Client: The target is phosphopantetheine adenylyltransferase from the Bacteroidota/Chlorobiota group.

Target sequence: MLTFDPFTYGHRDVLERALRVFDRVEVTVGVNIEKDTLFSTEERTDLIQRCTEDLDGVRVVAHEGLIVDRARDTGAAALVRGLRQVSDFDAEFRMAFANRKLAPELETVFFMTSEEYALISSSMVRDAHRWEGDVSKFVPPPVVEALKQKKSHRA

Starting binder: MILVLSDKPFRADFDLNNPKYEKQELNLGAKNDDKKIKVVDAQLSPSEKYVTLTLQFPDGTEQIIVILLSPRFRIR

Predicted starting complex, target first:
Amino acid sequence: MLTFDPFTYGHRDVLERALRVFDRVEVTVGVNIEKDTLFSTEERTDLIQRCTEDLDGVRVVAHEGLIVDRARDTGAAALVRGLRQVSDFDAEFRMAFANRKLAPELETVFFMTSEEYALISSSMVRDAHRWEGDVSKFVPPPVVEALKQKKSHRA
Amino acid sequence: MILVLSDKPFRADFDLNNPKYEKQELNLGAKNDDKKIKVVDAQLSPSEKYVTLTLQFPDGTEQIIVILLSPRFRIR
């Protein structure tokens, strides 16, 4: 499950693509027991809400556990995934088949990401932030501001 | 993860032997019908496990999506 630590323009690209096809989507933030997340679950959820307030039909929810359990609880029709390249298909298909076994009503729809955003990842942003790099081309402005606050606390 | 919040399941039923498949509608739930989305290309994967669809929107722009085949998503 994605943790969005932090939310990036790559995530936003997939979300926008999904909203051209679907009317209502949930961005489900994974509650991970990772020891070293940059942002708390509450911070990540709030940042995504602020980064998507210009988009109709989006809700942001934190969830601990399997995404298929959340999908069943909400009656979700599909899980949306972004694909950067065809070479990602094998791993994504294994995950989609496993999810179908657990929740037969849940389909997986893949959107090909734009080339502009295909290489942006949360880990790349966190790494650039660790070395005090400018991340403004990779994340929306609310995330840039939030990263500045984290940088000042690490000084 | 992005979940699609819909009260109806997806389905697609394409006939690859029909040369006018660009007029076959993709049923992604009740709300997708209101968006007037057209399928303008459909390519079955060599493994026959998935289909790649090119969707055209009313403004003429396009997106590519990939869907796993299942009883709900059939290609003939």
């Amino acid at each position: 499950m994605l943790t969005f630590d932090p939310f990036t323009y790559g995530h936003r690209d997939v979300l926008e693509r999904a909203l051209r096809v679907f009317d209502r989507v949930e961005v489900t933030v994974g509650v991970n027991i990772e020891k070293d997340t940059l942002f708390s679950t509450e911070e990540r959820t709030d940042l995504i809400q602020r980064c998507t307030e210009d988009l109709d039909g989006v809700r942001v929810v934190a969830h601990e556990g399997l995404i298929v359990d959340r999908a069943r609880d909400t009656g979700a029709a599909a899980l949306v995934r972004g694909l950067r390249q065809v070479s990602d298909f094998d791993a994504e298909f294994r995950m989609a088949f496993a999810n179908r076994k657990l929740a037969p009503e849940l389909e997986t729809v893949f959107f090909m990401t734009s080339e502009e955003y295909a290489l942006i990842s949360s880990s790349m942003v966190r790494d650039a932030h660790r070395w005090e790099g400018d991340v403004s081309k990779f994340v929306p402005p609310p995330v840039v501001e939030a990263l500045k606050q984290k940088k000042s606390h690490r000084a | 993860m992005i979940l699609v919040l819909s009260d109806k399941p997806f389905r697609a039923d394409f006939d690859l032997n029909n040369p006018k498949y660009e007029k076959q509608e993709l049923n992604l739930g009740a709300k997708n019908d209101d968006k007037k989305i057209k399928v303008v290309d459909a390519q079955l994967s060599p493994s026959e496990k998935y289909v790649t669809l090119t969707l055209q929107f009313p403004d003429g722009t396009e997106q590519i999506i990939v869907i796993l085949l299942s009883p709900r998503f059939r290609i003939r």

Consultant: Every structure and binding outcome here is computed rather than measured.

Client: What is your best estimate: does S6A strengthen, weaken or preserve binding?

Consultant: Preserves it, by this estimate. The binder's Ser6 lies in a loop and only grazes target Gly75 and Ala77, as does alanine, so the hydroxyl seems dispensable. The starting binder remains the parent sequence.

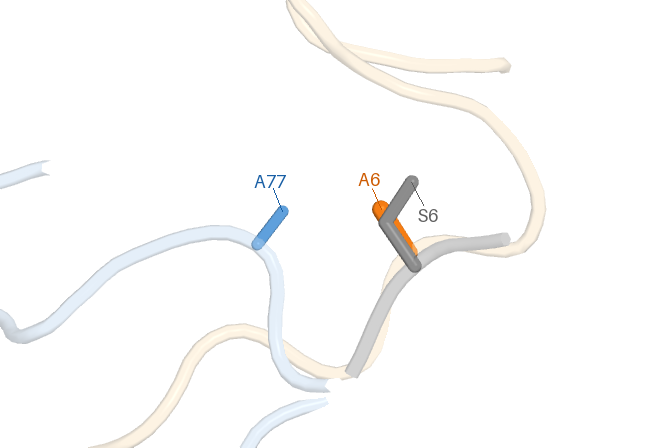
S6A near target Ala77, with the old side chain gray, the new one orange and target residues blue. Each close-up shows one of several predicted models, with close polar atoms joined by dashes; the text follows the consensus of the predictions, so the two can differ.

Client: True or false: L68Q strengthens binding.

Consultant: False; predicted binding gets much weaker. Leu68, on a binder strand, rests against the target's Phe93 and Phe97. Glutamine leaves those rings for Ala96 and Arg100, and binder Arg72 loses its salt bridge to target Glu107. A polar amide probably suits this aromatic patch poorly.

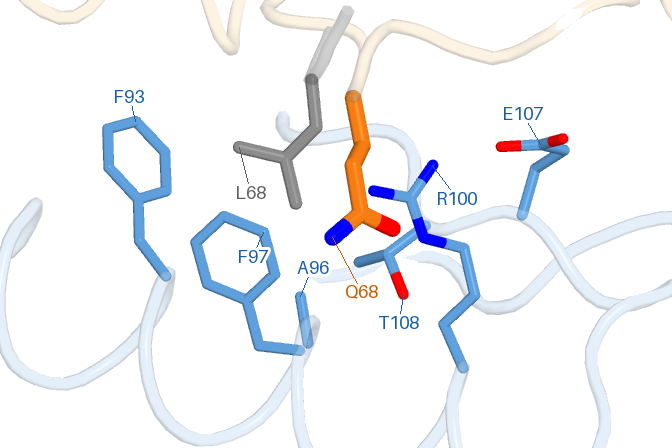
L68Q with target Phe93, Ala96, Phe97 and Arg100.

Client: If the parent sequence acquires L3K and F57W, which way would binding move?

Consultant: Downward, the prediction says. Leu3, in the binder's first strand, nestles among target Ile67, Arg70, Ala71, Ala76 and Leu79 and makes a backbone hydrogen bond with Glu26. Lysine gives up both pocket and bond, while tryptophan at binder position 57 keeps phenylalanine's contacts with target Arg20 and Val21. I suspect the charge in a largely greasy pocket, though the swaps are not separated.

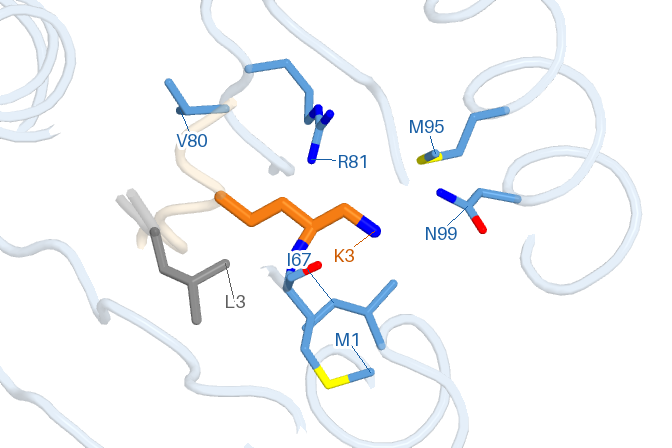
L3K, with the old binder laid onto the new pose, near target Met1, Ile67, Val80 and Arg81.

Client: Do L3V and S47D together make the binder stick better?

Consultant: No, they make predicted binding worse. Valine keeps the backbone bond to target Glu26 and still reaches Ile67 and Ala71, but not Arg70, Ala76 or Leu79. Binder loop position 47 has no lasting target contact either way. An underfilled pocket is plausible, although Asp47 may contribute.

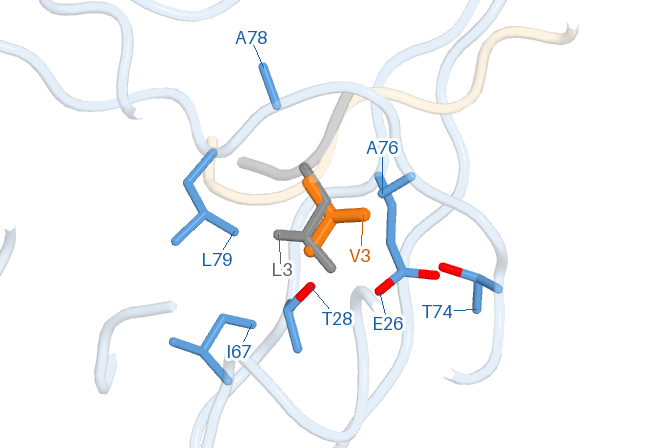
L3V with target Glu26, Ile67, Ala76 and Leu79.

Client: How do you estimate F10Y affects binding?

Consultant: It weakens it, by this estimate. Phe10, on the binder's second strand, lies against target Phe22, Ala77, Ala78, Glu107 and Val109. Tyrosine holds on to Phe22 alone, suggesting that this snug site cannot easily accommodate a hydroxyl.

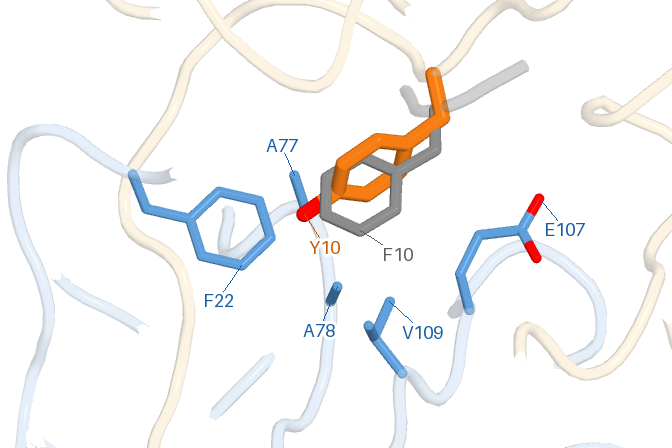
F10Y with target Phe22, Ala77, Ala78, Glu107 and Val109.

Client: True or false: L5F strengthens binding.

Consultant: False; predicted binding is essentially unchanged. Leu5, just past the binder's first strand, touches target Arg24, Val25, Glu26 and Arg59. Phenylalanine trades Val25 and Arg59 for Thr74, Gly75 and Ala76 and keeps the backbone hydrogen bond to Arg24. The exchange looks even, and the parent sequence stays.

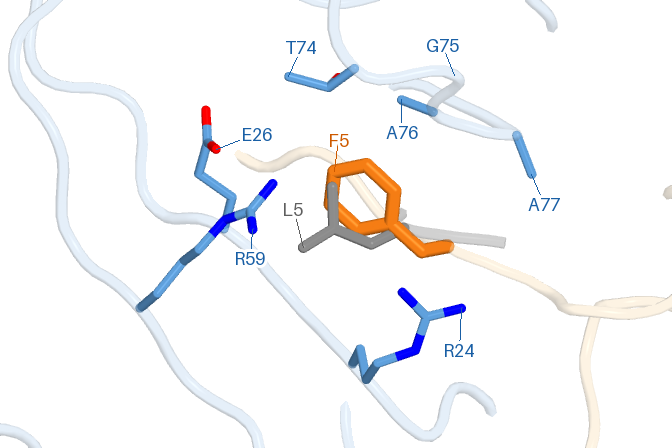
L5F with target Arg24, Glu26, Arg59 and Thr74.

Client: And if the parent sequence acquires L5W, where would binding go?

Consultant: Probably nowhere; the prediction stays flat. Tryptophan also keeps the backbone bond to target Arg24 and leans toward Thr74 and Ala76, adding a hydrogen bond to the Thr74 backbone. The site appears to allow bulk without rewarding it, so leucine stays.

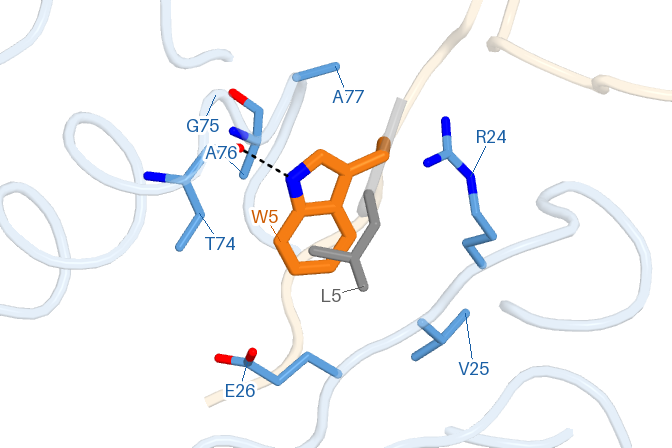
L5W with target Arg24, Glu26, Thr74 and Ala76.

Client: Does combining L3A with L5F help the binder stick?

Consultant: No, modelled binding is worse. Ala3 retains the backbone bond to target Glu26 but loses all of leucine's packing, while Phe5 lies against Glu26 and Thr74. Since L5F alone is about neutral, the emptied pocket is the likely cause.

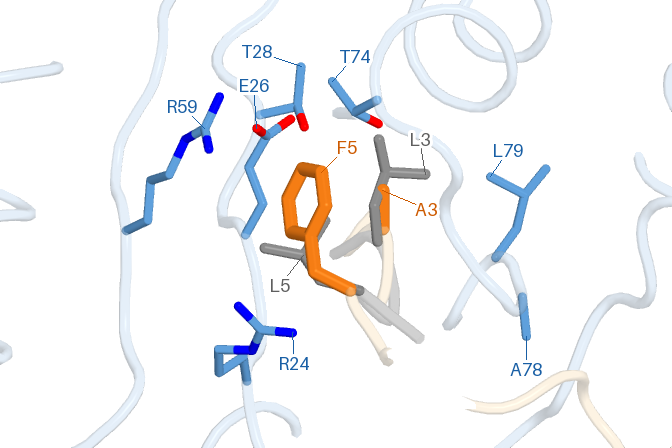
L3A and L5F with target Arg24, Glu26, Thr74 and Leu79.

Client: Would you estimate that L68P strengthens, weakens or preserves binding?

Consultant: Strengthens, by this estimate. Proline keeps leucine's contact with target Phe93 and exchanges Phe97 for Phe110. Unlike glutamine, it offers the aromatic patch a nonpolar surface, and its ring may also hold the binder's backbone in a favorable shape. This variant becomes the parent sequence.

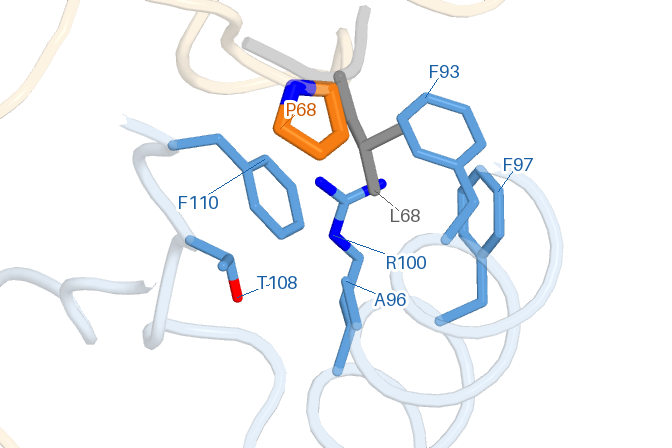
L68P with target Phe93, Phe97 and Phe110.

Client: True or false: S6D with P71E strengthens binding.

Consultant: False; predicted binding is far weaker, and no reliable binding arrangement emerges. Neither binder loop residue, Ser6 or Pro71, holds a lasting target contact in the parent sequence. The swaps add negative charge and remove a proline's rigidity, but this variant cannot show which change matters.

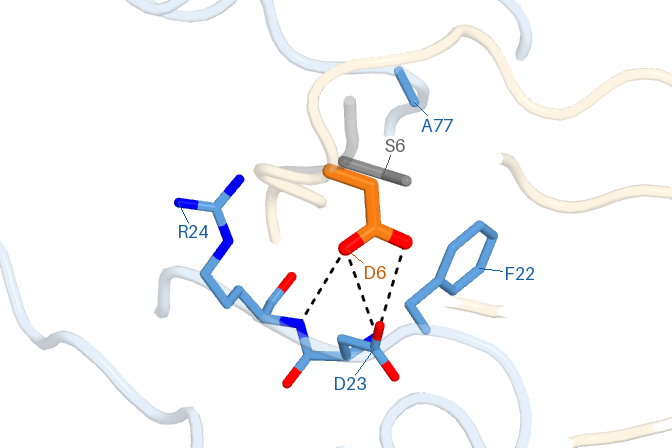
S6D near target Phe22, Asp23, Arg24 and Ala77.

Client: Suppose the parent sequence acquires S6D alone. Which way does binding move?

Consultant: Sharply downward, as predicted, so this swap is damaging by itself. Like serine, aspartate makes no persistent target contact, yet binder Phe10 loses its packing against target Glu107 and Val109. Because alanine was tolerated earlier, the carboxylate may be disturbing the loop, but the local contacts do not explain so large a drop.

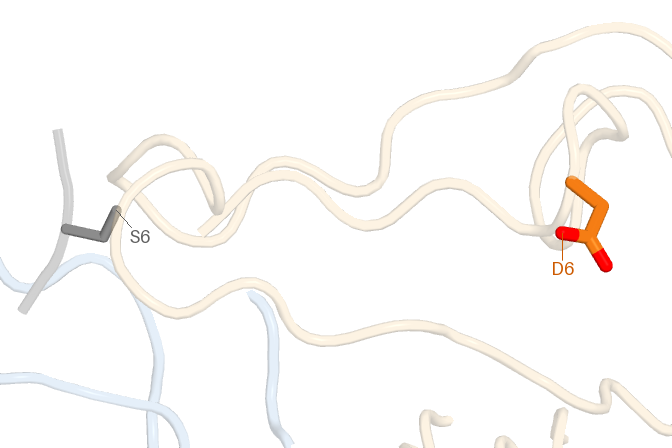
S6D, with the old binder laid onto the new pose and no target residue close enough to draw.

Client: Does L3E make the binder stick better?

Consultant: No, it makes predicted binding far worse. Glutamate abandons leucine's pocket and backbone bond, only brushing target Glu26 and Val80. The binder shifts, and its Met1 loses its hold on target Thr28, Ile67 and Leu79. Burying a charge is probably too costly here, particularly a negative one beside Glu26.

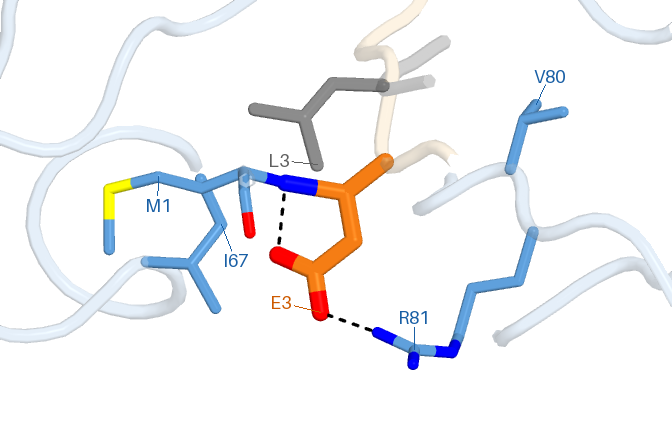
L3E, with the old binder laid onto the new pose, near target Met1, Ile67, Val80 and Arg81.

Client: What is your estimate for N32Q together with E48K?

Consultant: They strengthen binding, by this estimate. Neither binder loop position touches the target consistently, before or after. Elsewhere, binder Ala30 settles against target Val21 and Phe22 and binder Gln63 gains a hydrogen bond to target Arg17, while binder Leu28 leaves Val21. The effect may be indirect, through loop shape or charge, and neither swap can take sole credit. Both enter the parent sequence.

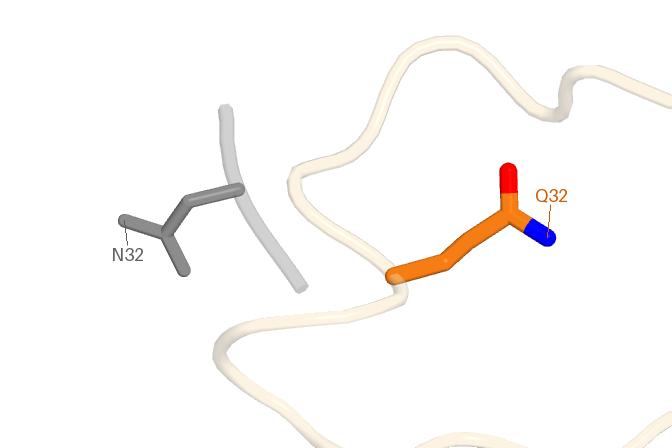
N32Q, with the old binder laid onto the new pose and no target residue close enough to draw.

Client: True or false: M1Y with A30V strengthens binding.

Consultant: False; predicted binding gets weaker. The binder's Met1 lies against target Ile67, Leu79 and Arg81. Tyrosine keeps the backbone bond to Thr28 but swaps the Arg81 contact for Leu2, and binder Ile2 loses target Val14. Valine at binder position 30 touches target Val21 and Phe22, just as alanine does. Either larger side chain might fit less well; the contacts do not settle which.

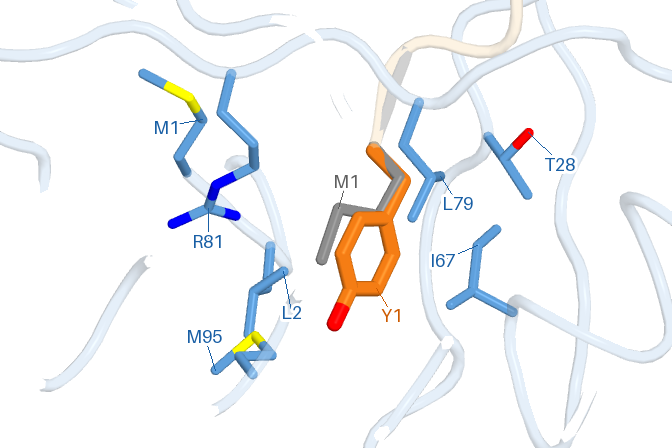
M1Y with target Leu2, Thr28, Ile67, Leu79 and Arg81.

Client: If the parent sequence acquires L28F and R72A, where would binding head?

Consultant: Far downward, by the prediction. Binder Arg72 hydrogen-bonds to the backbone of target Pro104 and rests on Glu105, and alanine does neither. In another binder loop, Phe28 lies against target Val21 and Phe22, where leucine only skims Phe22, but binder Ala30 loses its Phe22 contact. Removing arginine from an acidic patch and crowding that loop could both contribute.

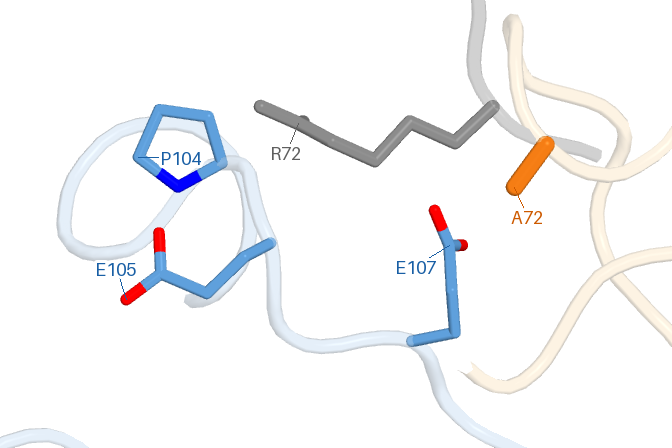
R72A with target Pro104, Glu105 and Glu107.

Client: Do L3K and L55N make the binder stick better?

Consultant: No, predicted binding is far worse, with no dependable placement on the target. Lysine replaces the binder's pocket-filling Leu3, as in an earlier weakened variant. Leu55, on a binder strand, hardly touches target Val21, so asparagine there might instead unsettle the binder's own fold. Their shares cannot be separated.

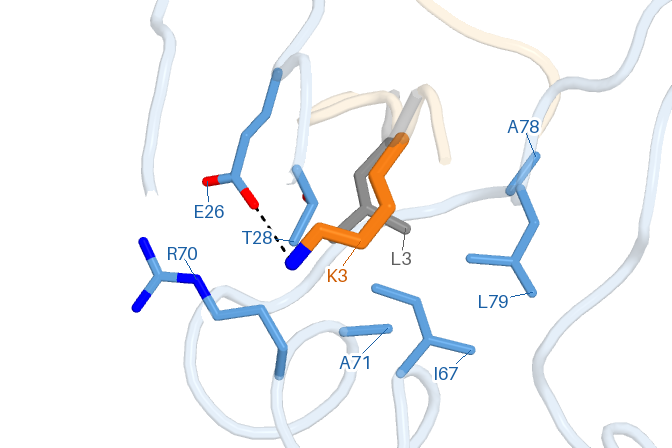
L3K with target Glu26, Ile67, Arg70, Ala71 and Leu79.

Client: Which design is best overall?

Consultant: The one carrying L68P, N32Q and E48K. It is predicted to bind far better than the starting binder, with a confidently modelled interface.

Final binder: MILVLSDKPFRADFDLNNPKYEKQELNLGAKQDDKKIKVVDAQLSPSKKYVTLTLQFPDGTEQIIVIPLSPRFRIR

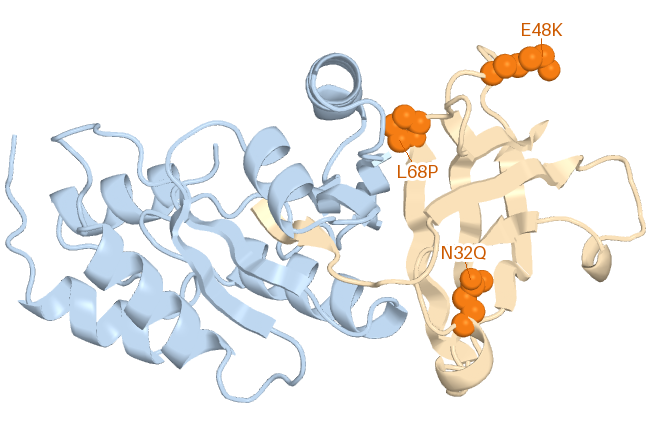
The whole final complex, with the target pale blue, the binder pale orange and the side chains changed from the start as orange spheres.

Client: What does this target want from a binder?

Consultant: The predictions favor backbone pairing along two binder segments: residues 1 to 5 with target Arg24, Glu26, Thr28, Ala77, Ala78 and Val80, and Ile64 and Val66 with target Met112 and Phe110. Nonpolar side chains fill in around them. Leucine suits binder position 3, where every variant with a smaller or charged residue fares worse. Phenylalanine beats tyrosine at 10. Position 68, beside target Phe93, favors proline over leucine and strongly disfavors glutamine. Position 5 accepts aromatics without benefit.

At the edges, binder Lys31 and Lys35 pair with target Asp23, and binder Asp59 with target Arg20, though no swap tests them. The predictions also favor keeping the binder's Gln32 and Lys48 together and, on evidence from paired swaps only, retaining its Met1, Leu28, Ala30 and Arg72. Above all, they argue against charge at binder position 3, aspartate at 6 and glutamine at 68.